The target was a DUF7344 domain-containing protein from Haladaptatus sp. W1, possibly a single domain of it: MNDGEHQHEAGEDTLSTAELHAVLMSEERRQVLQFFLERDESVATMNEVANHLAAPDGGFEEPERAKMALHHALLPKLADTGVLEYDSQSNRTRYRGHKRLEALLSVTSVA

The starting binder was a nanobody of 116 residues: EVQLVESGGGLVQAGGSLGLSCSASGLTYPSLAMGWYRQAPGKQREFVARIFTSGRTSYADTVKGRFTISRDNAKNTVYLQMNSLKPEDTAVYYCSSMLSKNDRYWGQGTLVTVSS

Modelled complex:
């Protein structure tokens, strides 16, 4: 059954609630999502996302370490959910959105 | 079905203060974030401030230190306290409710005029 959800390219709503929670257990993945929610643009460069993660209350001491984590781990994992698309050749990320993941993020960030 | 109603707009002298509020109705669950945008005559709408359900806030650089956004989740209401107002702050202020990144609602706007 296809319900017309906009995030269908990566397997619409096939993720269980447990899988969504697992994605959000990483503080770094939550920070990437929050970066895109705090801005109106949907496309960002690696440098822009990395600078966010390396901000004073971020999880990384410097942008270069954040870039390595984004490229090798954080962006690929988030892309698997369909919330964003990551182009490793251009180092650009396009945020697509994911209603269930975003709703869960809003309640977990209070911690 | 979702309606956002702004209030608190008006005329104020430069250096003064003004508080805006926005009540949301028709929501079946709390929005992810609420915020304020503004549009001056002949200009494009620009972001002013946003507050998430968690209480996290963000501000445009042009208003940091002068404007404060807050919300009452129980009332689905967002507030914007504007201090040290400048003529450049003159605009129609629009309330925004973000249900998701791609699903946003807008109010009709309230006019704020700052005279020199």
């Amino acid at each position: 059954m296809n319900d017309g959800e906009h995030q269908h390219e990566a397997g619409e709503d096939t993720l269980s609630t447990a899988e969504l929670h697992a994605v959000l257990m990483s503080e770094e993945r939550r920070q990437v999502l929050q970066f895109f929610l705090e801005r109106d643009e949907s496309v960002a460069t690696m440098n822009e996302v990395a600078n966010h993660l390396a901000a004073p209350d971020g999880g990384f001491e410097e942008p270069e370490r954040a870039k390595m984590a984004l490229h090798h781990a954080l962006l690929p994992k988030l892309a698997d959910t369909g919330v964003l698309e990551y182009d490793s050749q251009s180092n650009r990320t396009r945020y697509r959105g994911h209603k269930r993941l975003e709703a869960l993020l809003s309640v977990t960030s209070v911690a | 079905e979702v309606q956002l109603v702004e209030s608190g707009g008006g005329l104020v002298q430069a250096g003064g203060s003004l508080g805006l509020s926005c009540s949301a109705s028709g929501l079946t669950y709390p929005s992810l974030a609420m915020g304020w945008y503004r549009q001056a005559p002949g200009k494009q709408r620009e972001f002013v401030a946003r507050i998430f359900t968690s209480g996290r806030t963000s501000y445009a650089d042009t208003v940091k230190g002068r404007f404060t956004i807050s919300r009452d989740n129980a009332k689905n209401t967002v507030y914007l306290q504007m201090n040290s107002l400048k003529p450049e702050d003159t605009a129609v202020y629009y309330c925004s409710s973000m249900l998701s990144k791609n699903d946003r609602y807008w109010g009709q706007g309230t006019l704020v005029t700052v005279s020199s």

The site spanned two main stretches of the target. One ran from the helical residues Q34, F36, L37 and E38 into a loop bearing R39, D40, E41 and S42. The other led from Y95 on a strand, through R96 and G97, to a helix presenting K99, E102, A103 and S106. The nanobody met this surface with its three binding loops, CDR1, CDR2 and CDR3, plus its framework residue Y37. Numbering here is sequential along each chain and follows no antibody scheme.

Every structure and every verdict on binding below is a computed prediction, not a measurement. A script chose the mutations, and each round was built on the running best and compared with it.

Round 1 combined L32E in CDR1 with D103G in CDR3. The leucine had rested against the target's L37, E102 and S106, while the aspartate had formed a salt bridge with its K99. Computed binding went down sharply, and the variant could not be placed on the target with confidence. A glutamate beside the target's greasy L37 and acidic E102 was a plausible culprit, but the paired mutations could not be judged separately.

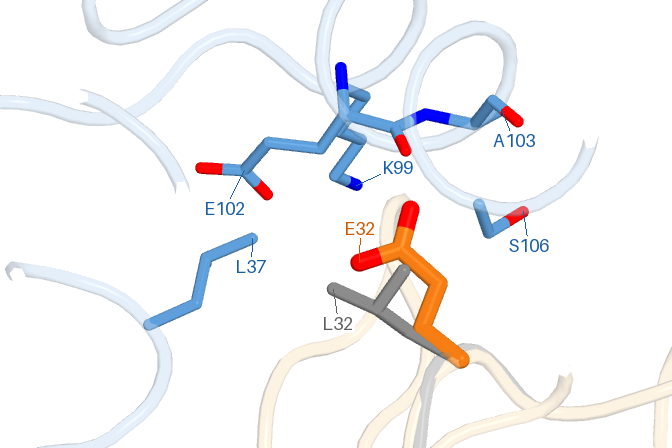
L32E, with the variant laid onto the earlier design's pose near the target's L37, E102 and S106; in the close-ups the old side chain is gray, the new one orange and the target's residues blue. The close-ups each come from a single predicted structure, whose polar contacts are dashed; the text goes by what most predictions agree on, which may be fewer bonds.

Round 2 made S54N in CDR2, where the serine lay against the target's S109. The modelled interaction got stronger, and this variant became the running best. The asparagine touched the same residue. Its longer, still polar side chain may have suited the edge of the site, though the contacts offered no clear explanation.

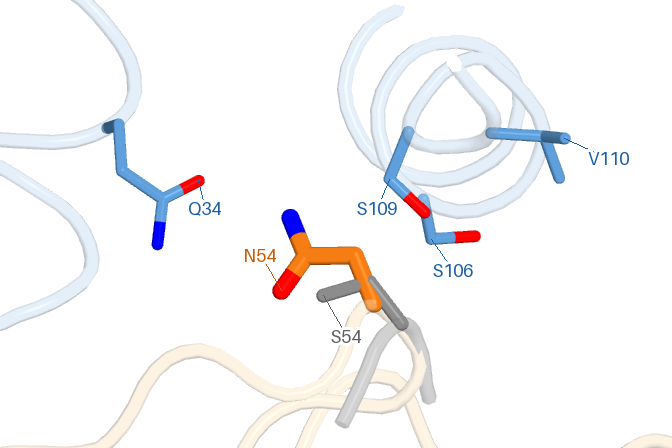
S54N with the target's Q34, S106, S109 and V110.

Round 3 tried L32F, putting an aromatic ring in place of the leucine that met the target's L37, E102 and S106. The variant ranked far lower, with no reliable binding arrangement. Phenylalanine is hydrophobic like leucine, so the likely trouble was shape: a broad, rigid ring may not have fitted the space between the target's helices.

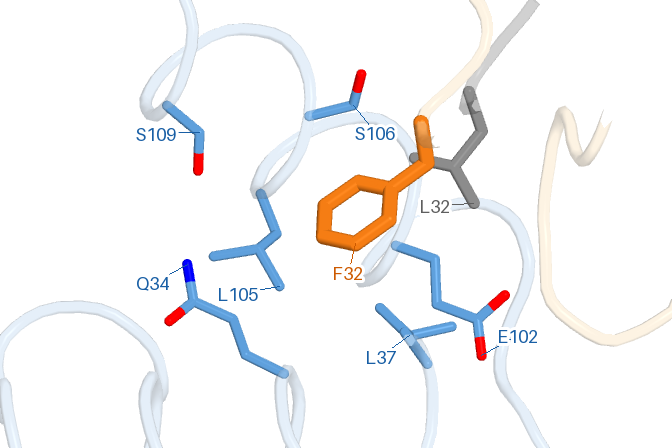
L32F among the target's L37, E102, L105 and S106.

In round 4, R50M in CDR2 came with N102T in CDR3. The arginine had made a salt bridge to the target's D40 and a hydrogen bond to the backbone of its E38, and the asparagine had bonded to the backbone of its R96. The pair was inferior by the score. The methionine found no lasting partner, the threonine only grazed the target's K99, and the binder's K101 lost its hydrogen bond to the target's E41 backbone. Both substitutions gave up polar contacts, so either could have contributed.

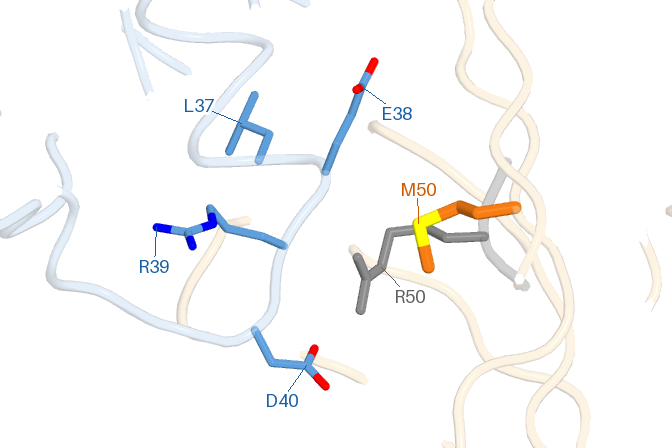
R50M beside the target's L37, E38, R39 and D40.

Round 5 changed D103 alone, through D103S. In the running best, this aspartate only brushed the target's K99. The ranking was essentially unchanged, and the mutation was not kept. The serine made a hydrogen bond to H6, near the target's N-terminus. The negative charge here seemed dispensable, which cast more suspicion on L32E for the result of round 1.

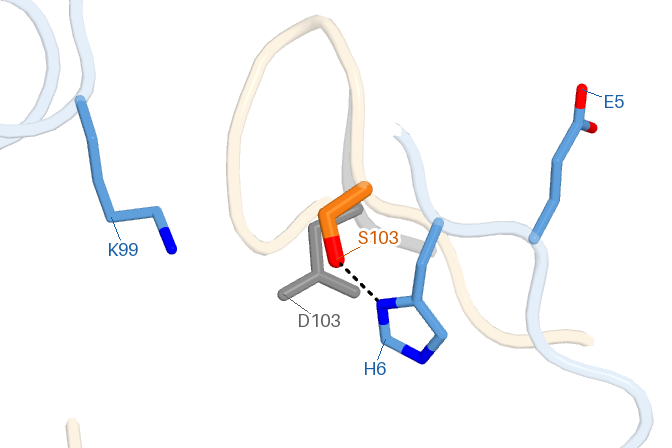
D103S with the target's E5, H6 and K99.

Round 6 introduced a positive charge with L32K, again replacing the leucine that sat against the target's L37, E102 and S106. This variant was expected to be a much weaker binder, and its position on the target was uncertain. Pairing with the target's E102 might have looked attractive, but the cost of pushing a charge against its L37 probably outweighed any benefit.

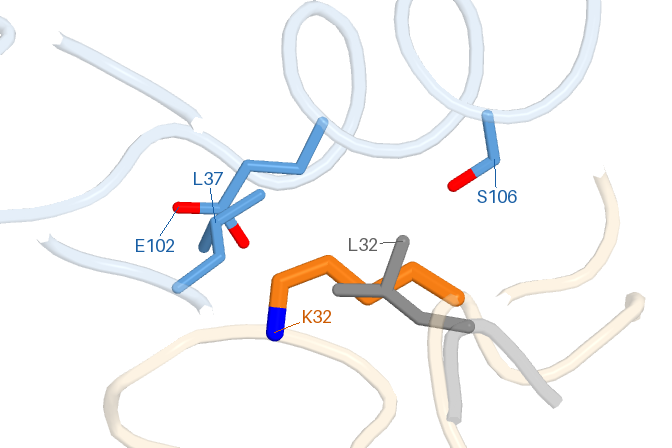
L32K near the target's L37, E102 and S106.

Round 7 tested R50Y on its own, replacing the arginine that held the target's D40 side chain and E38 backbone. The modelled interaction got weaker. The tyrosine made no consistent contact, and the binder's K101 again let go of the target's E41 backbone. New contacts from the binder's P30 and T53, to the target's S106 and V110 respectively, did not make up the difference. This acidic part of the site appeared to favor arginine's positive charge and hydrogen-bond donors.

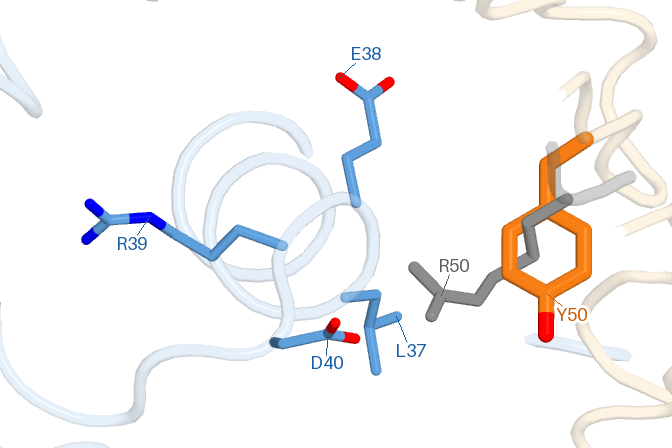
R50Y beside the target's L37, E38, R39 and D40.

Round 8 brought S100I to CDR3, where the serine made only glancing contact with the target's K99 and E102. Computed binding fell steeply, and no trustworthy pose emerged. A lightly engaged residue can still have little room to grow. The branched isoleucine may have crowded the charged face of the helix or bent the loop carrying the binder's K101.

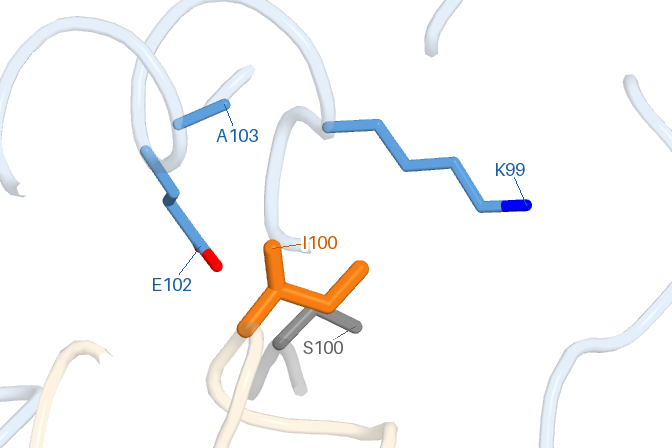
S100I with the target's K99, E102 and A103.

Round 9 made L32N, exchanging the leucine next to the target's L37, E102 and S106 for a polar residue of similar size. It ranked lower. The asparagine kept only the contact with S106, and the binder's K101 also came away from the target's L37. Hydrogen bonds appeared elsewhere, from the binder's N54 to the target's S106 and T108 backbone and from K101 to the target's D40 backbone. They evidently did not repay the loss of nonpolar packing.

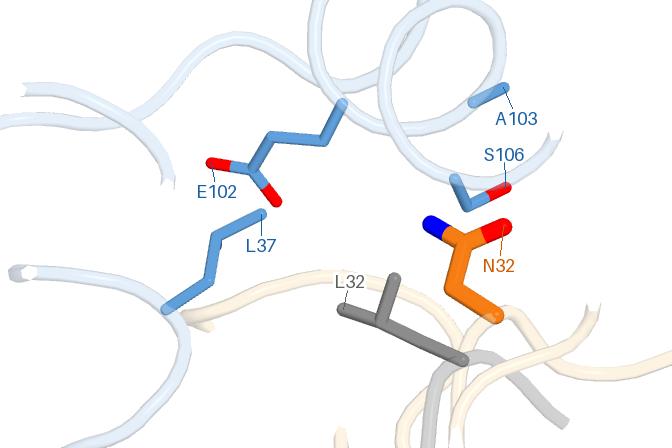
L32N with the target's L37, E102, A103 and S106.

Round 10 turned to R56H in CDR2. The arginine had leaned on the target's Q34 and formed a salt bridge with its E38. The variant was predicted to be a weaker binder. Histidine scarcely reached either residue, and being shorter and mostly uncharged at neutral pH, it was probably a poor substitute as a partner for glutamate.

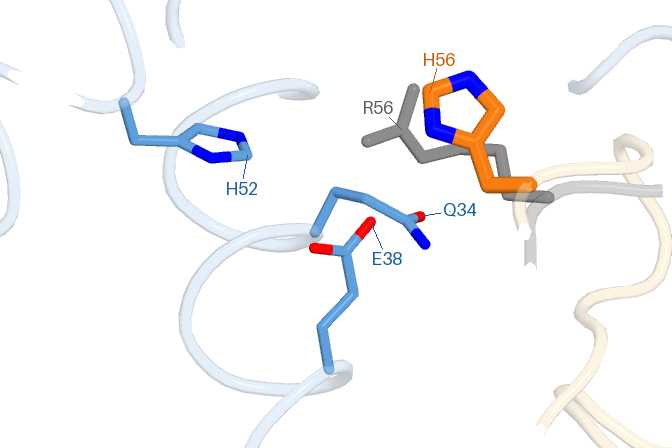
R56H near the target's Q34, E38 and H52.

Round 11 tried L32I, an isomer of the leucine that contacted the target's L37, E102 and S106. Computed binding went up, making this the running best, now with both S54N and L32I. The isoleucine kept the same neighbors, and the binder's K101 gained a hydrogen bond to the target's D40 backbone. Moving the branch closer to the main chain may have refined the fit while preserving the size and hydrophobic character this spot seemed to need.

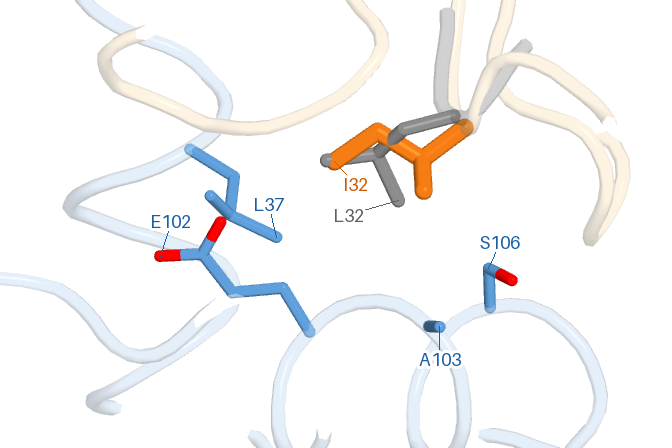
L32I with the target's L37, E102, A103 and S106.

Round 12 paired two CDR2 mutations, F52W and R56G. The phenylalanine had covered the target's L37 and E38, and the arginine had touched its Q34 while forming salt bridges with its E38 and D57. The result was far inferior by the score. Tryptophan kept the old ring's contacts and added Q34, but glycine offered the target nothing steady. Despite some new contacts elsewhere, the binder's R50 and D103 also lost their salt bridges to the target's D40 and K99. Removing the arginine probably hurt, as it had in round 10, although the larger ring may also have shifted the interface.

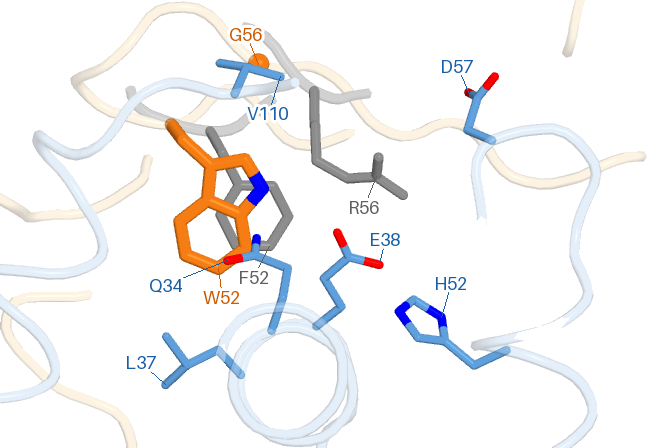
F52W and R56G with the target's Q34, L37, E38 and D57.

Round 13 joined R50W with R104P in CDR3. Both arginines had formed salt bridges with the target's D40, and R50 had also bonded to its E38 backbone. The modelled interaction became much weaker, with no dependable placement of the nanobody. The acidic loop had lost its positively charged partners at these positions, which may have been enough, but tryptophan's bulk or proline's backbone constraint could also have mattered.

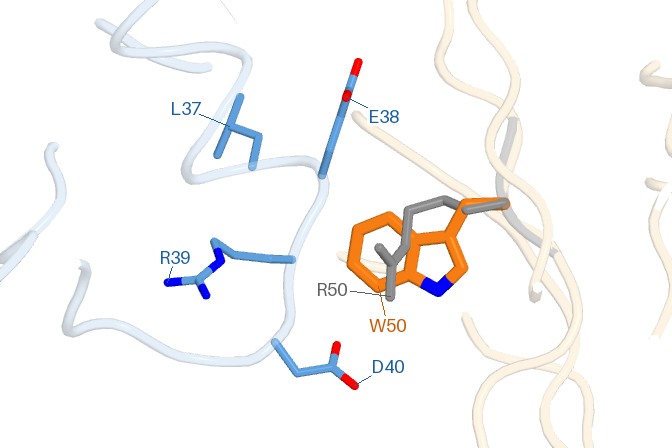
R50W, with the variant laid onto the earlier design's pose beside the target's L37, E38, R39 and D40.

Round 14 used F52G to remove the ring lying over the target's L37 and E38. This design ranked far lower. The glycine had no stable contact, the binder's R56 left the target's Q34, and K101 lost its bond to the target's D40 backbone. The binder's Y29 and P30 picked up contacts with the target's helix around A103 and S106, suggesting that the nanobody had shifted. The ring most likely supplied packing that helped seat its neighbors too.

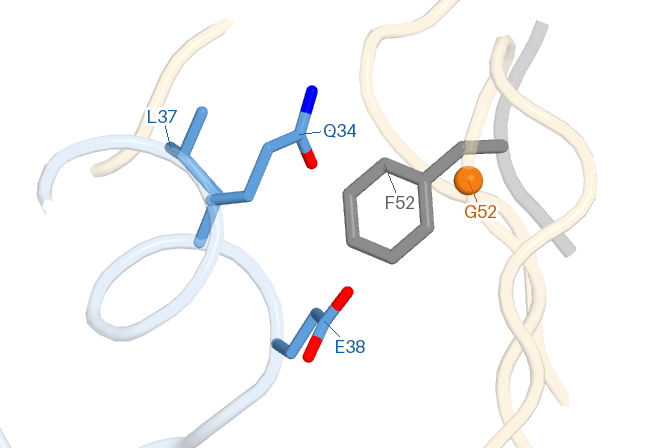
F52G with the target's Q34, L37 and E38.

Round 15 combined F52L with N54S, a return to the original serine. The phenylalanine had rested on the target's L37 and E38, while the asparagine now only skimmed its Q34, L105, S106 and V110. Predicted binding went down. Leucine still met L37 and E38 and added Q34, and the serine remained loosely engaged. Among other rearrangements, the binder's I32, R56 and K101 lost contacts with the target's E102, Q34 and E41, respectively. Since this also undid the favorable mutation of round 2, the leucine could not be assigned the blame.

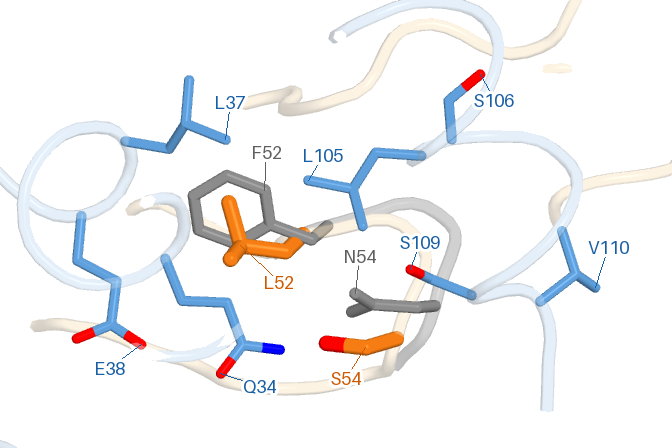
F52L and N54S with the target's Q34, L37, E38, S106 and S109.

Round 16 made S58L in CDR2, where the serine hardly touched the target's E38. Computed binding held about level, and the running best stayed in place. The leucine did settle against E38, presumably along the nonpolar part of its side chain, but the added contact brought no clear benefit.

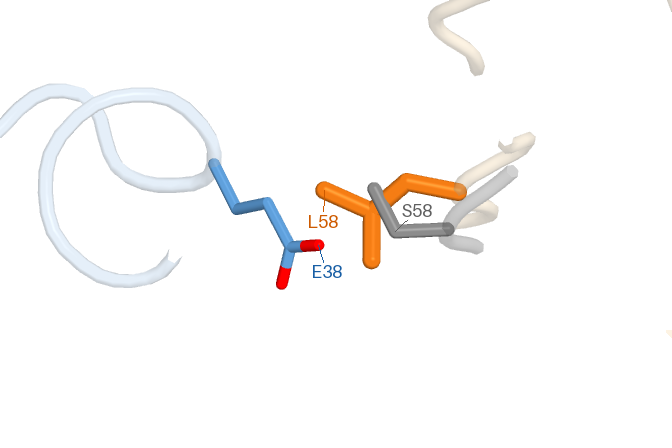
S58L beside the target's E38.

Round 17 put S58I together with R104K. The serine had been at the fringe of the target's E38, and the arginine had held a salt bridge with its D40. The variant was superior by the score and became the running best, with both mutations carried forward. Isoleucine nestled against E38, while the lysine made only faint contact with D40. The binder's M98 and K101 also gained packing against the target's L37 and F36, respectively. Closer seating of CDR3 may have outweighed the lost salt bridge, but neither mutation was tested alone.

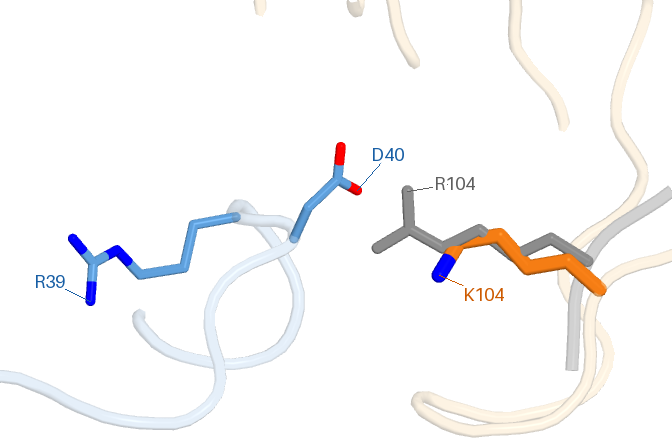
R104K near the target's R39 and D40.

Round 18 tried T53Q in CDR2, replacing a threonine that hydrogen-bonded to the target's S106 backbone. The ranking hardly moved, so the threonine stayed. Glutamine also bonded to S106 and lay against the target's S106 and V107, and the binder's N54 drew closer to S106 as well. One workable polar arrangement seemed to have replaced another.

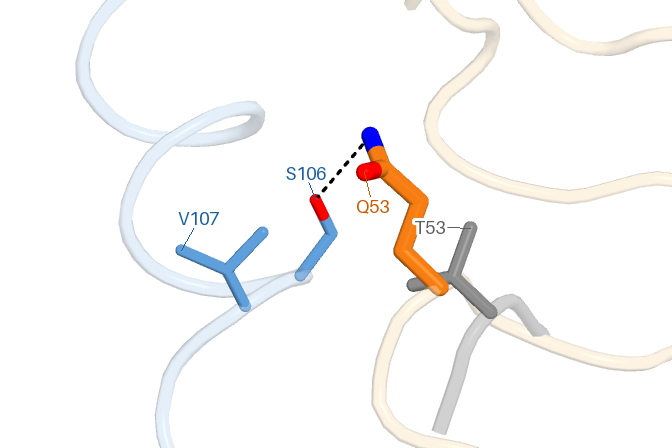
T53Q with the target's S106 and V107.

Round 19 made Y29S in CDR1, at a tyrosine with no persistent contact with the target. The modelled interaction stayed about as strong, and the mutation was not adopted. The serine also remained clear of the target, consistent with a side chain outside the working interface.

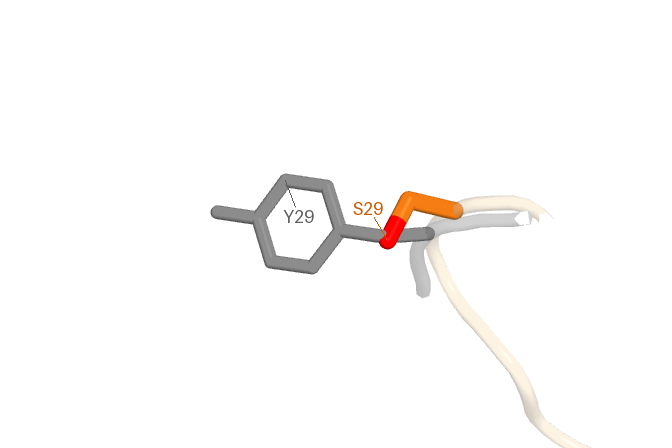
Y29S, with no target residue close enough to be drawn.

The best design overall came from round 17 and carried L32I, S54N, S58I and R104K. It ranked far higher than the starting nanobody, although confidence in its predicted interface was only moderate.

Its sequence was: EVQLVESGGGLVQAGGSLGLSCSASGLTYPSIAMGWYRQAPGKQREFVARIFTNGRTIYADTVKGRFTISRDNAKNTVYLQMNSLKPEDTAVYYCSSMLSKNDKYWGQGTLVTVSS

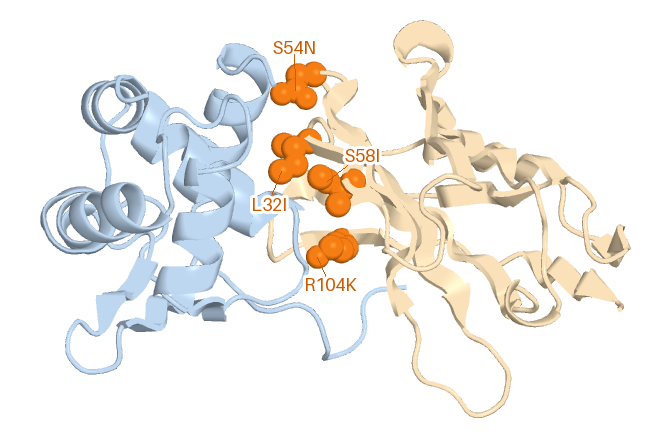
The whole final complex, with the target in pale blue, the binder in pale orange and the side chains that differ from the start as orange spheres.

Taken together, the predictions favored a close hydrophobic fit around the target's L37, flanked by positive charges facing its acidic residues. Binder position 32 preferred a medium-sized aliphatic side chain, with isoleucine ahead of leucine, while charged, polar and aromatic replacements all ranked lower. Phenylalanine remained the best-supported choice at 52, although tryptophan and leucine were only tried alongside other mutations. Arginines at 50 and 56 suited the target's D40 and E38.

The final model also relied on the binder's Y37, which bonded to the target's D40, and on its K101, which bonded to backbone atoms of the target's F36, R39, D40 and E41 and packed against F36 and Y95. Neither was mutated, so their importance was inferred from contacts alone. At the margins, the predictions favored asparagine at 54 and the combination of I58 with K104, and they tolerated the single substitutions tried at 29, 53 and 103. They argued against charge or extra bulk at 32, stripping the side chain from 52, giving up either arginine at 50 or 56, and placing a large branched residue where the small S100 sat.